The starting design is a nanobody that sits across two neighboring regions of L-dopachrome isomerase from Globisporangium ultimum.

Target: MPFVHVSSNVPKAVVNTANAIRTLSKSLSLALDRPEPAVMVKLSLDQSMLFAGSDAPCAFVHIRSIGKIDMERNPKTVQSLTATVTEVLGVPADRVFMNLDDIAASNWGAQGTTVDKLQI

Starting nanobody: EVQLVESGGGLVQAGGSLRLSCAASGFTFSTRTMTWYRQAPGKEREWVAAIYKNDIARYADSVKGRFTISRDNSKNTVYLQMNSLKPEDTAVYYCNVGLVNRLKIALSYWGQGTQVTVSS

Predicted starting complex, target first:
């Protein structure tokens, strides 16, 4: 159940959004070794954002997953998703930041229940 | 190999104008966001302007209305037209691009910079 939300001040007009969300979906699937059909992507462009007192191009990435978030895996996940964001949005790496949250199955809702209750 | 070479800096009186150039090579120029930064002695590097692949431009508040960023894709060159120059515009000006290498690592590339000095 991987989820990624990318927020950026990059104008929507300069981004092929259909390509961007598909590229992010594939990138997260590969990075977390999770099936792509389980991946959700949200992309928010034209956002009011400030970093270091500057509204230069920047992005914030929030990754949530049931598992696959740990000290050994995270550096590669961050590298891969930073590269993808740079490719699809043109934001330089030093202005891309992210959080990675490991979510318990009991805290992830799906199909009107929690994911821990979908296992029999 | 990626190269960025700035030129057009110099000494100018307050109220004057300069046009900076950044010649780029080693990547597909027309599809990339190009940015200008500046750094005055003893200060942090400061974003000045960005131009996106569709020639949409963004500016720092301190330069809006005075500076214009543009690009010529036939010459792989980005420009910064600086009008109504003030002593506080004195800095080394750098152009910058964010790219992803063959190992899927996002990197920032910087030119050597060109000095702009505005005398009162």
């Amino acid at each position: 159940m991987p989820f990624v939300h990318v927020s950026s001040n990059v104008p929507k007009a300069v981004v092929n959004t259909a390509n961007a969300i598909r590229t992010l979906s594939k990138s997260l699937s590969l990075a977390l070794d999770r099936p792509e059909p389980a991946v959700m992507v949200k992309l928010s462009l034209d956002q009011s954002m400030l970093f270091a007192g500057s509204d230069a191009p920047c992005a914030f990435v929030h990754i949530r997953s049931i598992g696959k978030i740990d000290m050994e895996r995270n550096p590669k996940t961050v590298q891969s998703l930073t590269a993808t964001v740079t490719e699809v949005l043109g934001v330089p790496a030093d202005r891309v930041f992210m959080n990675l949250d490991d979510i318990a199955a009991s805290n992830w809702g799906a199909q009107g229940t929690t994911v821990d209750k979908l296992q029999i | 190999e990626v190269q960025l070479v700035e030129s057009g800096g110099g000494l100018v009186q307050a109220g004057g104008s300069l046009r900076l150039s950044c010649a780029a090579s080693g990547f597909t120029f027309s599809t990339r966001t190009m940015t200008w930064y500046r750094q005055a002695p003893g200060k942090e590097r400061e974003w000045v302007a960005a131009i996106y692949k569709n020639d949409i431009a963004r500016y720092a508040d301190s330069v809006k209305g005075r500076f214009t960023i543009s690009r010529d894709n036939s010459k792989n060159t980005v420009y910064l037209q600086m009008n109504s120059l003030k002593p506080e515009d004195t800095a080394v000006y750098y152009c910058n691009v964010g790219l992803v290498n063959r190992l899927k690592i996002a990197l920032s590339y910087w030119g050597q910079g060109t000095q702009v000095t505005v005398s009162s």

Numbering is sequential along each chain rather than by an antibody scheme. The nanobody's CDR2 covers a patch of target loops: Y52 lies against the target's V10, P11, V14 and P57, A50 against P57 and I56 against V14, while N54 touches V14 and hydrogen-bonds to the backbone of A13. Framework residue W47 rests on the target's D55, A56 and P57. CDR3 follows a helical surface, with V100 on the target's A83, T86 and E87, I105 on Q79, and A106 on T82 and T86.

All structures and binding changes described here are computed predictions, not experimental observations. Each mutant carries replacements in the nanobody and is compared with the parent, the best design up to that point.

## Mutant 1: T31I and R58M

T31 in CDR1 has no lasting contact with the target, and R58 in CDR2 only grazes the target's P11. Making both hydrophobic is predicted to destabilize the complex, so the parent stays. The mutant cannot be placed reliably on the target, and such sparse original contacts do not explain the loss.

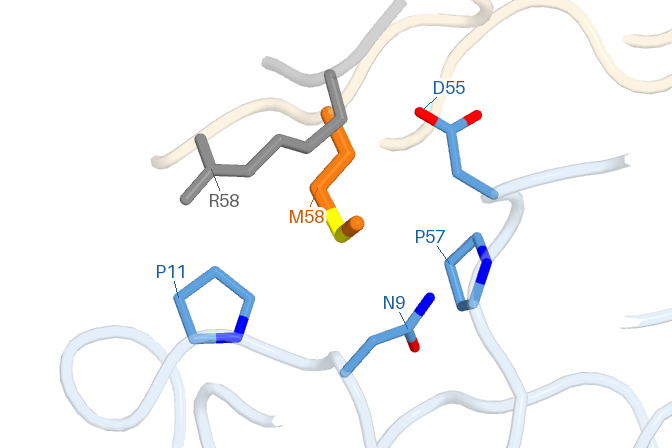
R58M near the target's N9, P11, D55 and P57, with the old side chain gray, the new one orange and target residues blue. In every panel, a dashed line is a polar contact in that particular model; the text counts only contacts that most of the models share.

## Mutant 2: Y52S and I56V

Both replacements shrink CDR2 side chains: Y52 spans the target's V10, P11, V14 and P57, and I56 shares V14. Predicted affinity is lower, and the pair is dropped. No dependable pose emerges. Removing a ring and a methyl group probably leaves this nonpolar patch poorly covered.

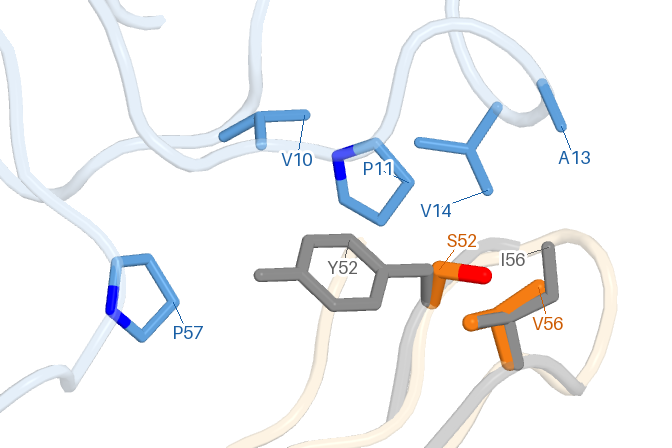
Y52S and I56V overlaid on the parent's pose, with the target's V10, P11, A13, V14 and P57.

## Mutant 3: Y52Q and L103I

Glutamine replaces the same tyrosine, while L103 in CDR3, which brushes the target's Q79, becomes its isomer. The mutant ranks lower and is set aside. Its placement is uncertain, but a flexible amide seems a poor substitute for a flat ring against valines and prolines.

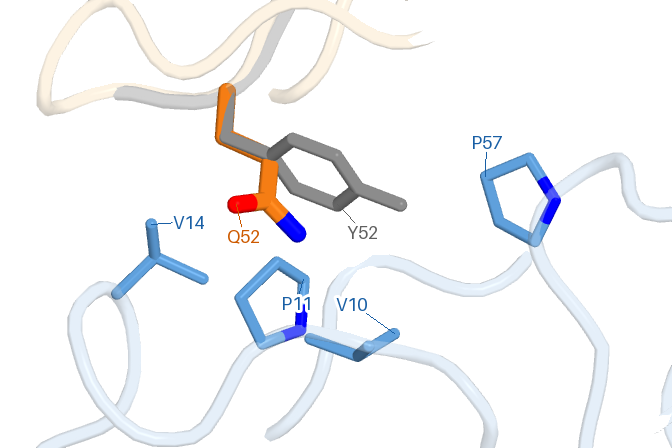
Y52Q superimposed on the parent's pose, beside the target's V10, P11, V14 and P57.

## Mutant 4: T33I and L107R

T33 in CDR1 lightly touches the target's L89 and G90, whereas L107 in CDR3 makes no consistent contact. The modelled interface improves greatly, and this mutant becomes the parent.

I33 now lies against the target's P57 and G90, while R107 stays out of contact. Elsewhere, W47 gives up the target's P57 and N54 loses its hydrogen bond to the target's A13. Exchanging a hydroxyl for more hydrocarbon plausibly fills the space between two target loops, although a contribution from R107 cannot be excluded.

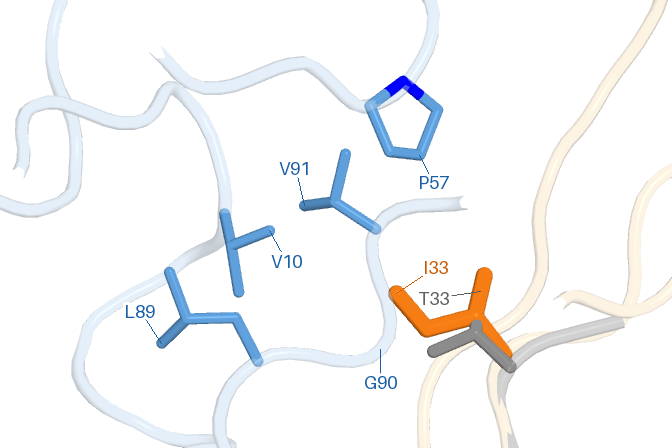
T33I among the target's V10, P57, L89, G90 and V91.

## Mutant 5: V100T and A106S

Each replacement brings a hydroxyl to the target's helix, where V100 meets A83, T86 and E87, and A106 meets T82 and T86. Computed binding goes down sharply, and the parent is kept. The mutant has no well-defined pose. Threonine nearly matches valine in shape, so the likely cost is burying polar groups without hydrogen-bond partners.

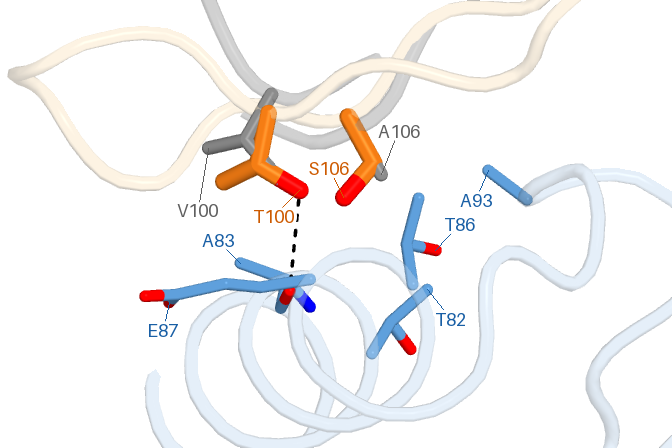
A106S and V100T with the target's T82, A83, T86, E87 and A93.

## Mutant 6: I56T and V100P

I56 covers the target's V14, and V100 rests on the target's helix. With threonine and proline in their places, the mutant ranks far lower and is discarded. Its orientation is unresolved. Threonine offers less nonpolar surface, and proline may bend CDR3 away from the helix.

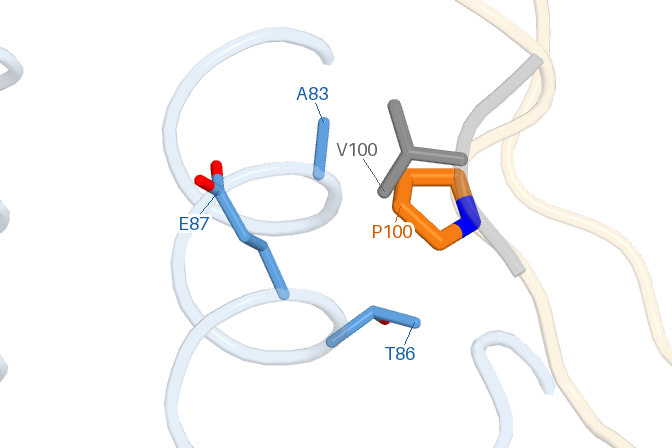
V100P beside the target's A83, T86 and E87.

## Mutant 7: R32Q and V100T

R32 in CDR1 skims the target's T86 and E87, which V100 also contacts along with A83. Predicted affinity is much lower, leaving the parent in place. No reliable arrangement is found. Two unfavorable mutants now share V100T, which casts suspicion on it without testing it alone.

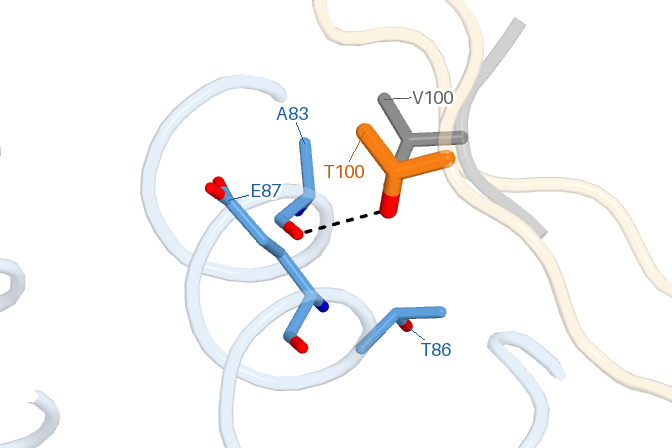
V100T against the target's A83, T86 and E87.

## Mutant 8: K53M and V100M

Methionine replaces both K53, which in this parent leans on the target's V14, and the helix-facing V100. The change is predicted to destabilize the complex severely and is not retained. The pose is doubtful. Since methionine is nonpolar, position 100 may need valine's compact shape as well as its hydrophobicity.

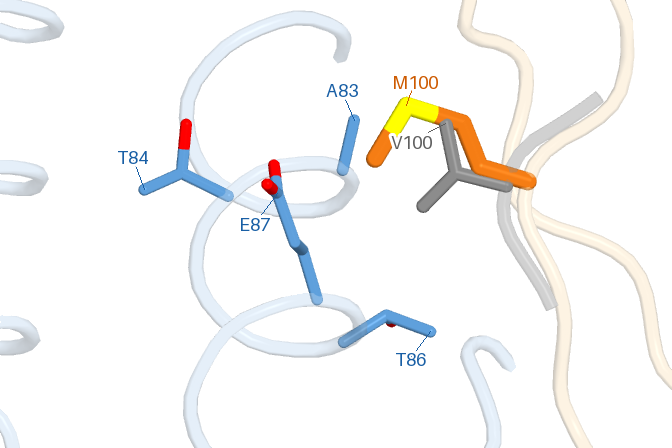
V100M with the target's A83, T84, T86 and E87.

## Mutant 9: K53S and I56E

K53 and I56 both lie against the target's V14. The modelled interface deteriorates markedly, and the parent stands.

S53 hardly reaches V14, and E56 contacts the target's P11 instead. The nanobody's N54 moves against V14, while W47 loses the target's D55. The likely trouble is that a nonpolar target residue trades a hydrocarbon cover, including lysine's long stem, for polar neighbors.

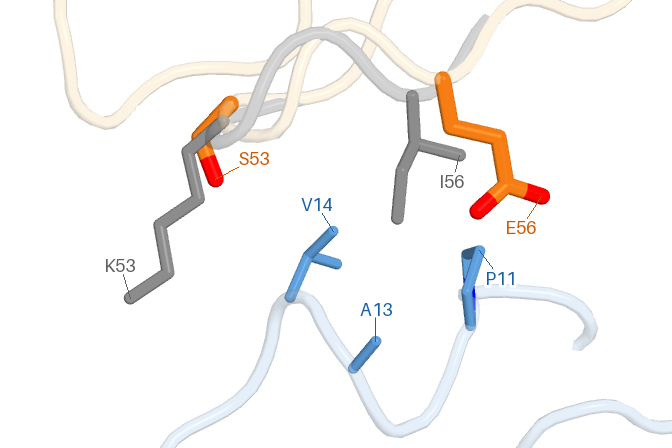
I56E and K53S near the target's P11, A13 and V14.

## Mutant 10: Y52Q and G98Y

The ring over the target's V10, P11, V14 and P57 is removed, and one is added at G98 in CDR3, which just reaches the target's T86 and P92. Computed binding goes down steeply, so neither replacement is kept. There is no trustworthy pose. Tyrosine may crowd position 98, compounding the lost coverage at 52.

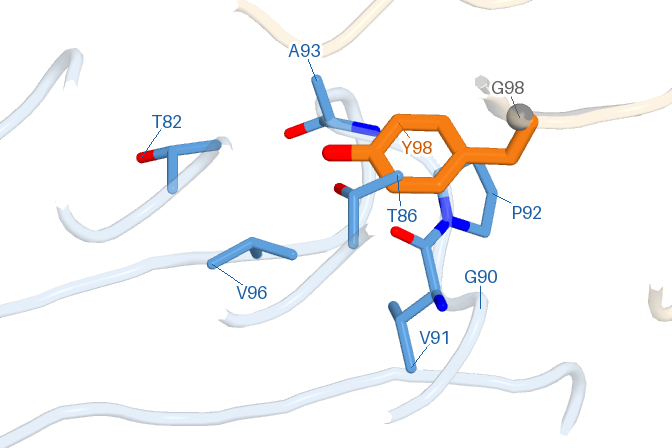
G98Y laid onto the parent's pose, with the target's T82, T86, G90, V91, P92, A93 and V96.

## Mutant 11: K53F and I56M

K53 and I56, both on the target's V14, receive large nonpolar side chains. The mutant ranks well below the parent and is dropped. Its binding mode remains unclear, but hydrophobicity alone seems insufficient around V14, where shape may matter too.

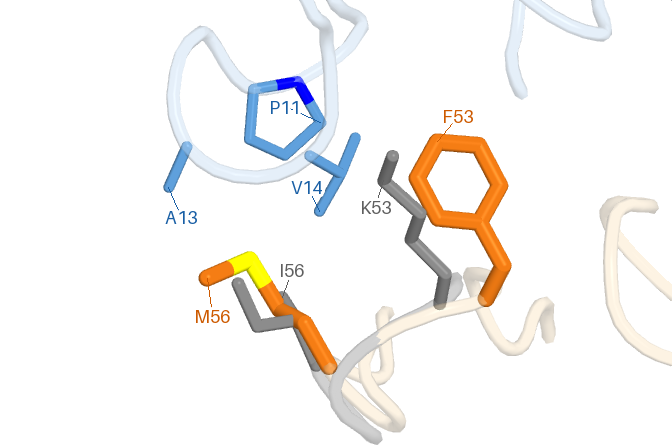
I56M and K53F beside the target's P11, A13 and V14.

## Mutant 12: A50G and S108H

A50 sets its methyl group on the target's P57, and in this parent S108 of CDR3 hydrogen-bonds to the target's D94. Predicted affinity is far lower, and the parent is unchanged. The mutant's position cannot be established. Glycine removes the methyl, and histidine may be too large to reproduce serine's bond.

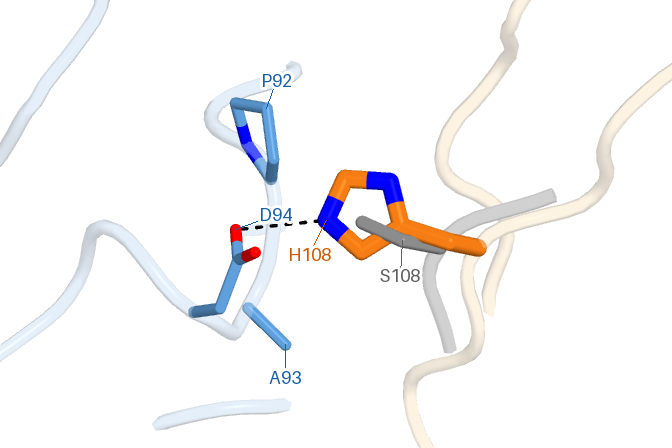
S108H near the target's P92, A93 and D94.

## Mutant 13: I33S and Y52F

I33 contacts the target's P57 and G90, and Y52 covers the target's V10, P11, V14 and P57. The modelled interface deteriorates greatly, so both original residues stay. No pose is convincing. Because phenylalanine preserves the ring, the small polar serine is the likelier cause, though the tyrosine hydroxyl may also count.

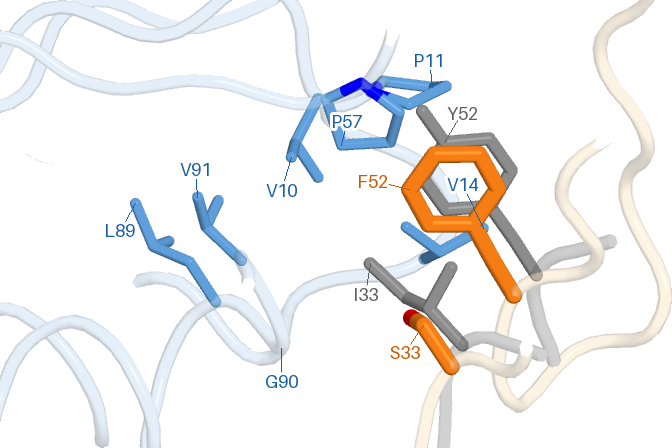
Y52F and I33S with the target's V10, P11, V14, P57, L89, G90 and V91.

## Mutant 14: R32K and L103D

R32 makes glancing contact with the target's T86 and E87, and L103 by now has no persistent target contact. The pair is predicted to stabilize the complex and is carried forward in a new parent.

Neither K32 nor D103 touches the target consistently, so contacts do not account for the gain. Aspartate may simply suit an exposed loop position better than leucine does.

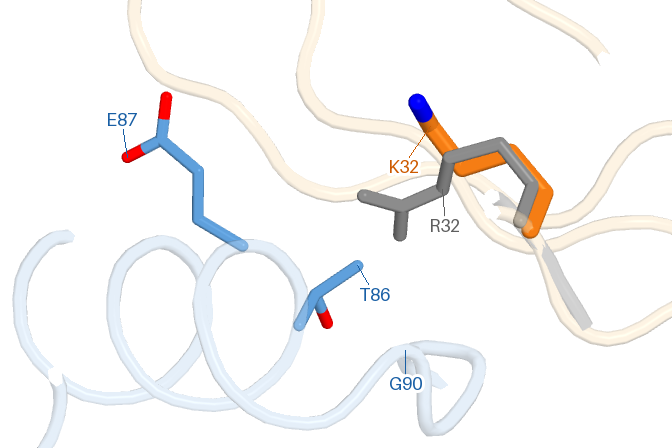
R32K near the target's T86, E87 and G90.

## Mutant 15: L99G and A106S

L99 in CDR3 brushes the target's T86, while A106 sits on the target's T82 and T86. Computed binding goes down a long way, and the mutant is rejected. Its placement is unreliable. Glycine could loosen CDR3, and serine again puts a hydroxyl where a methyl meets the helix.

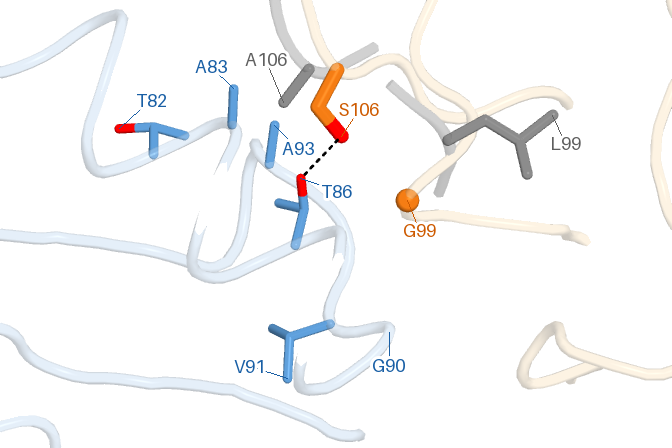
A106S and L99G with the target's T82, A83, T86, G90, V91 and A93.

## Mutant 16: V100M and I105P

V100 rests on the target's A83, T86 and E87, and I105 on the target's Q79. This mutant ranks much lower, and the parent is retained. No clear pose results. A longer side chain at 100, a constrained backbone at 105, or both may spoil the fit along the helix.

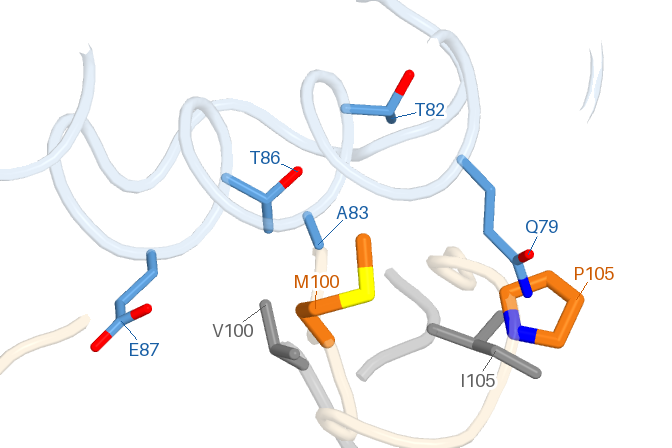
V100M and I105P along the target's Q79, T82, A83, T86 and E87.

## Mutant 17: I33L and G98A

I33 lies against the target's P57 and G90, while G98 only skirts the target's T86, G90 and P92. Predicted affinity is higher, making this mutant the parent.

L33 keeps both contacts, and A98 settles on the target's P92. W47 regains the target's P57 as Y52 leaves it. Along the helix, I105 loosens from the target's Q79 and A106 from T82. A methyl group probably fills a small gap by P92 that tyrosine would overfill, though leucine's different branching may share the credit.

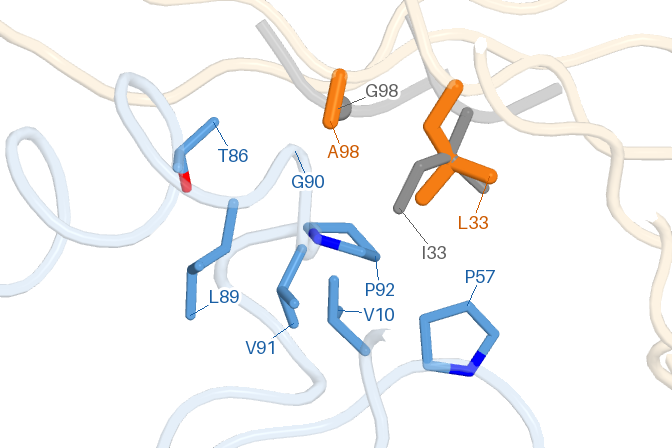
I33L and G98A among the target's V10, P57, T86, L89, G90, V91 and P92.

## Mutant 18: L33A and Y52A

Alanine replaces L33, which meets the target's P57 and G90, and Y52, which covers the target's V10, P11 and V14. The change is predicted to destabilize the complex strongly and is not adopted. The mutant lacks a credible pose, probably because methyl groups cannot fill the space the larger side chains leave.

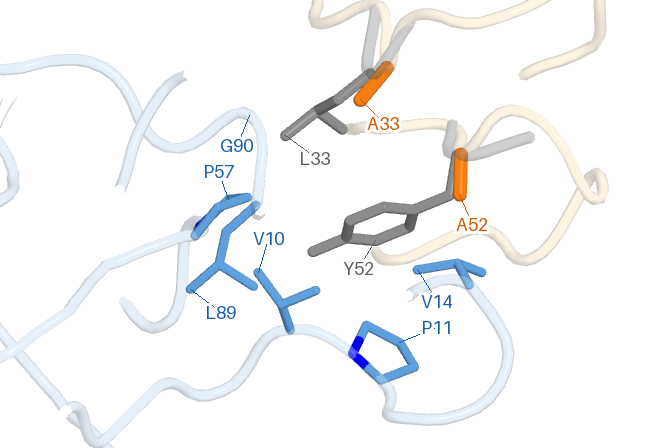
Y52A and L33A overlaid on the parent's pose, with the target's V10, P11, V14, P57, L89 and G90.

## Mutant 19: I105G and S108F

I105 now only grazes the target's Q79 and A83, and S108 the target's P92. Computed binding goes down heavily, and the parent stays. The pose is indeterminate, and these light contacts explain little. Glycine may make CDR3 too flexible, or phenylalanine may crowd the target loop.

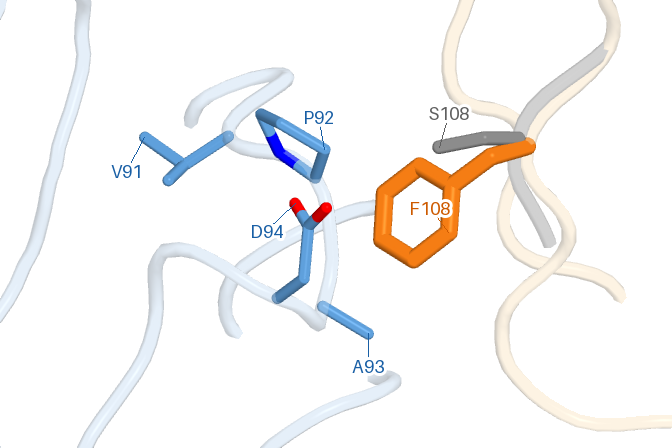
S108F superimposed on the parent's pose, beside the target's V91, P92, A93 and D94.

## The resulting design

Mutant 17 is the best design overall. It carries R32K, T33L, G98A, L103D and L107R, ranks far higher than the start, and has a confidently modelled interface.

Final nanobody: EVQLVESGGGLVQAGGSLRLSCAASGFTFSTKLMTWYRQAPGKEREWVAAIYKNDIARYADSVKGRFTISRDNSKNTVYLQMNSLKPEDTAVYYCNVALVNRDKIARSYWGQGTQVTVSS

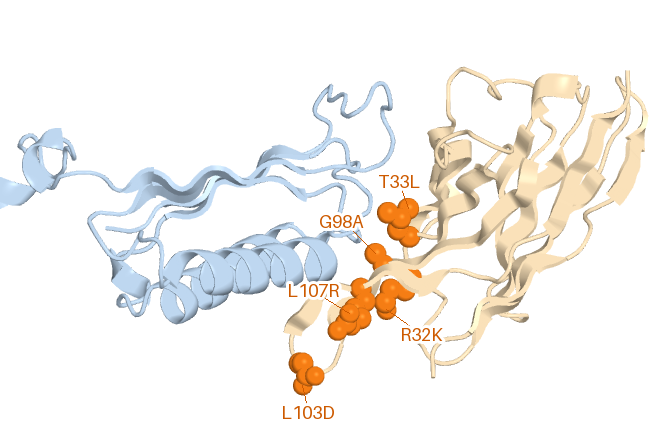
The final complex, with the target pale blue, the nanobody pale orange and the side chains that differ from the start as orange spheres.

## What the target wants from a binder

The predictions favor closely fitted nonpolar contacts, although replacements come in pairs and individual preferences remain inferences. On the target's loops, they favor leucine or isoleucine at nanobody position 33, against P57 and G90, with W47 and A50 also covering P57. The nanobody's Y52 suits the target's V10, P11 and V14, with K53 and I56 completing the cover of V14. Compact side chains fit the remaining surface: the nanobody's A98 on the target's P92, V100 on A83, T86 and E87, and A106 on T86.

Charge is accommodated at nanobody positions 32, 103 and 107, which end up without steady contact. The nanobody's D61 remains close to the target's D55, a possible repulsion that no mutant tests.

The predictions argue against small or polar side chains at nanobody positions 33, 52 and 56, hydroxyls at 100 and 106, and large rings at 98 and 108. Every mutant that alters Y52, I56 or V100, or adds glycine or proline to CDR3, ranks lower than its parent.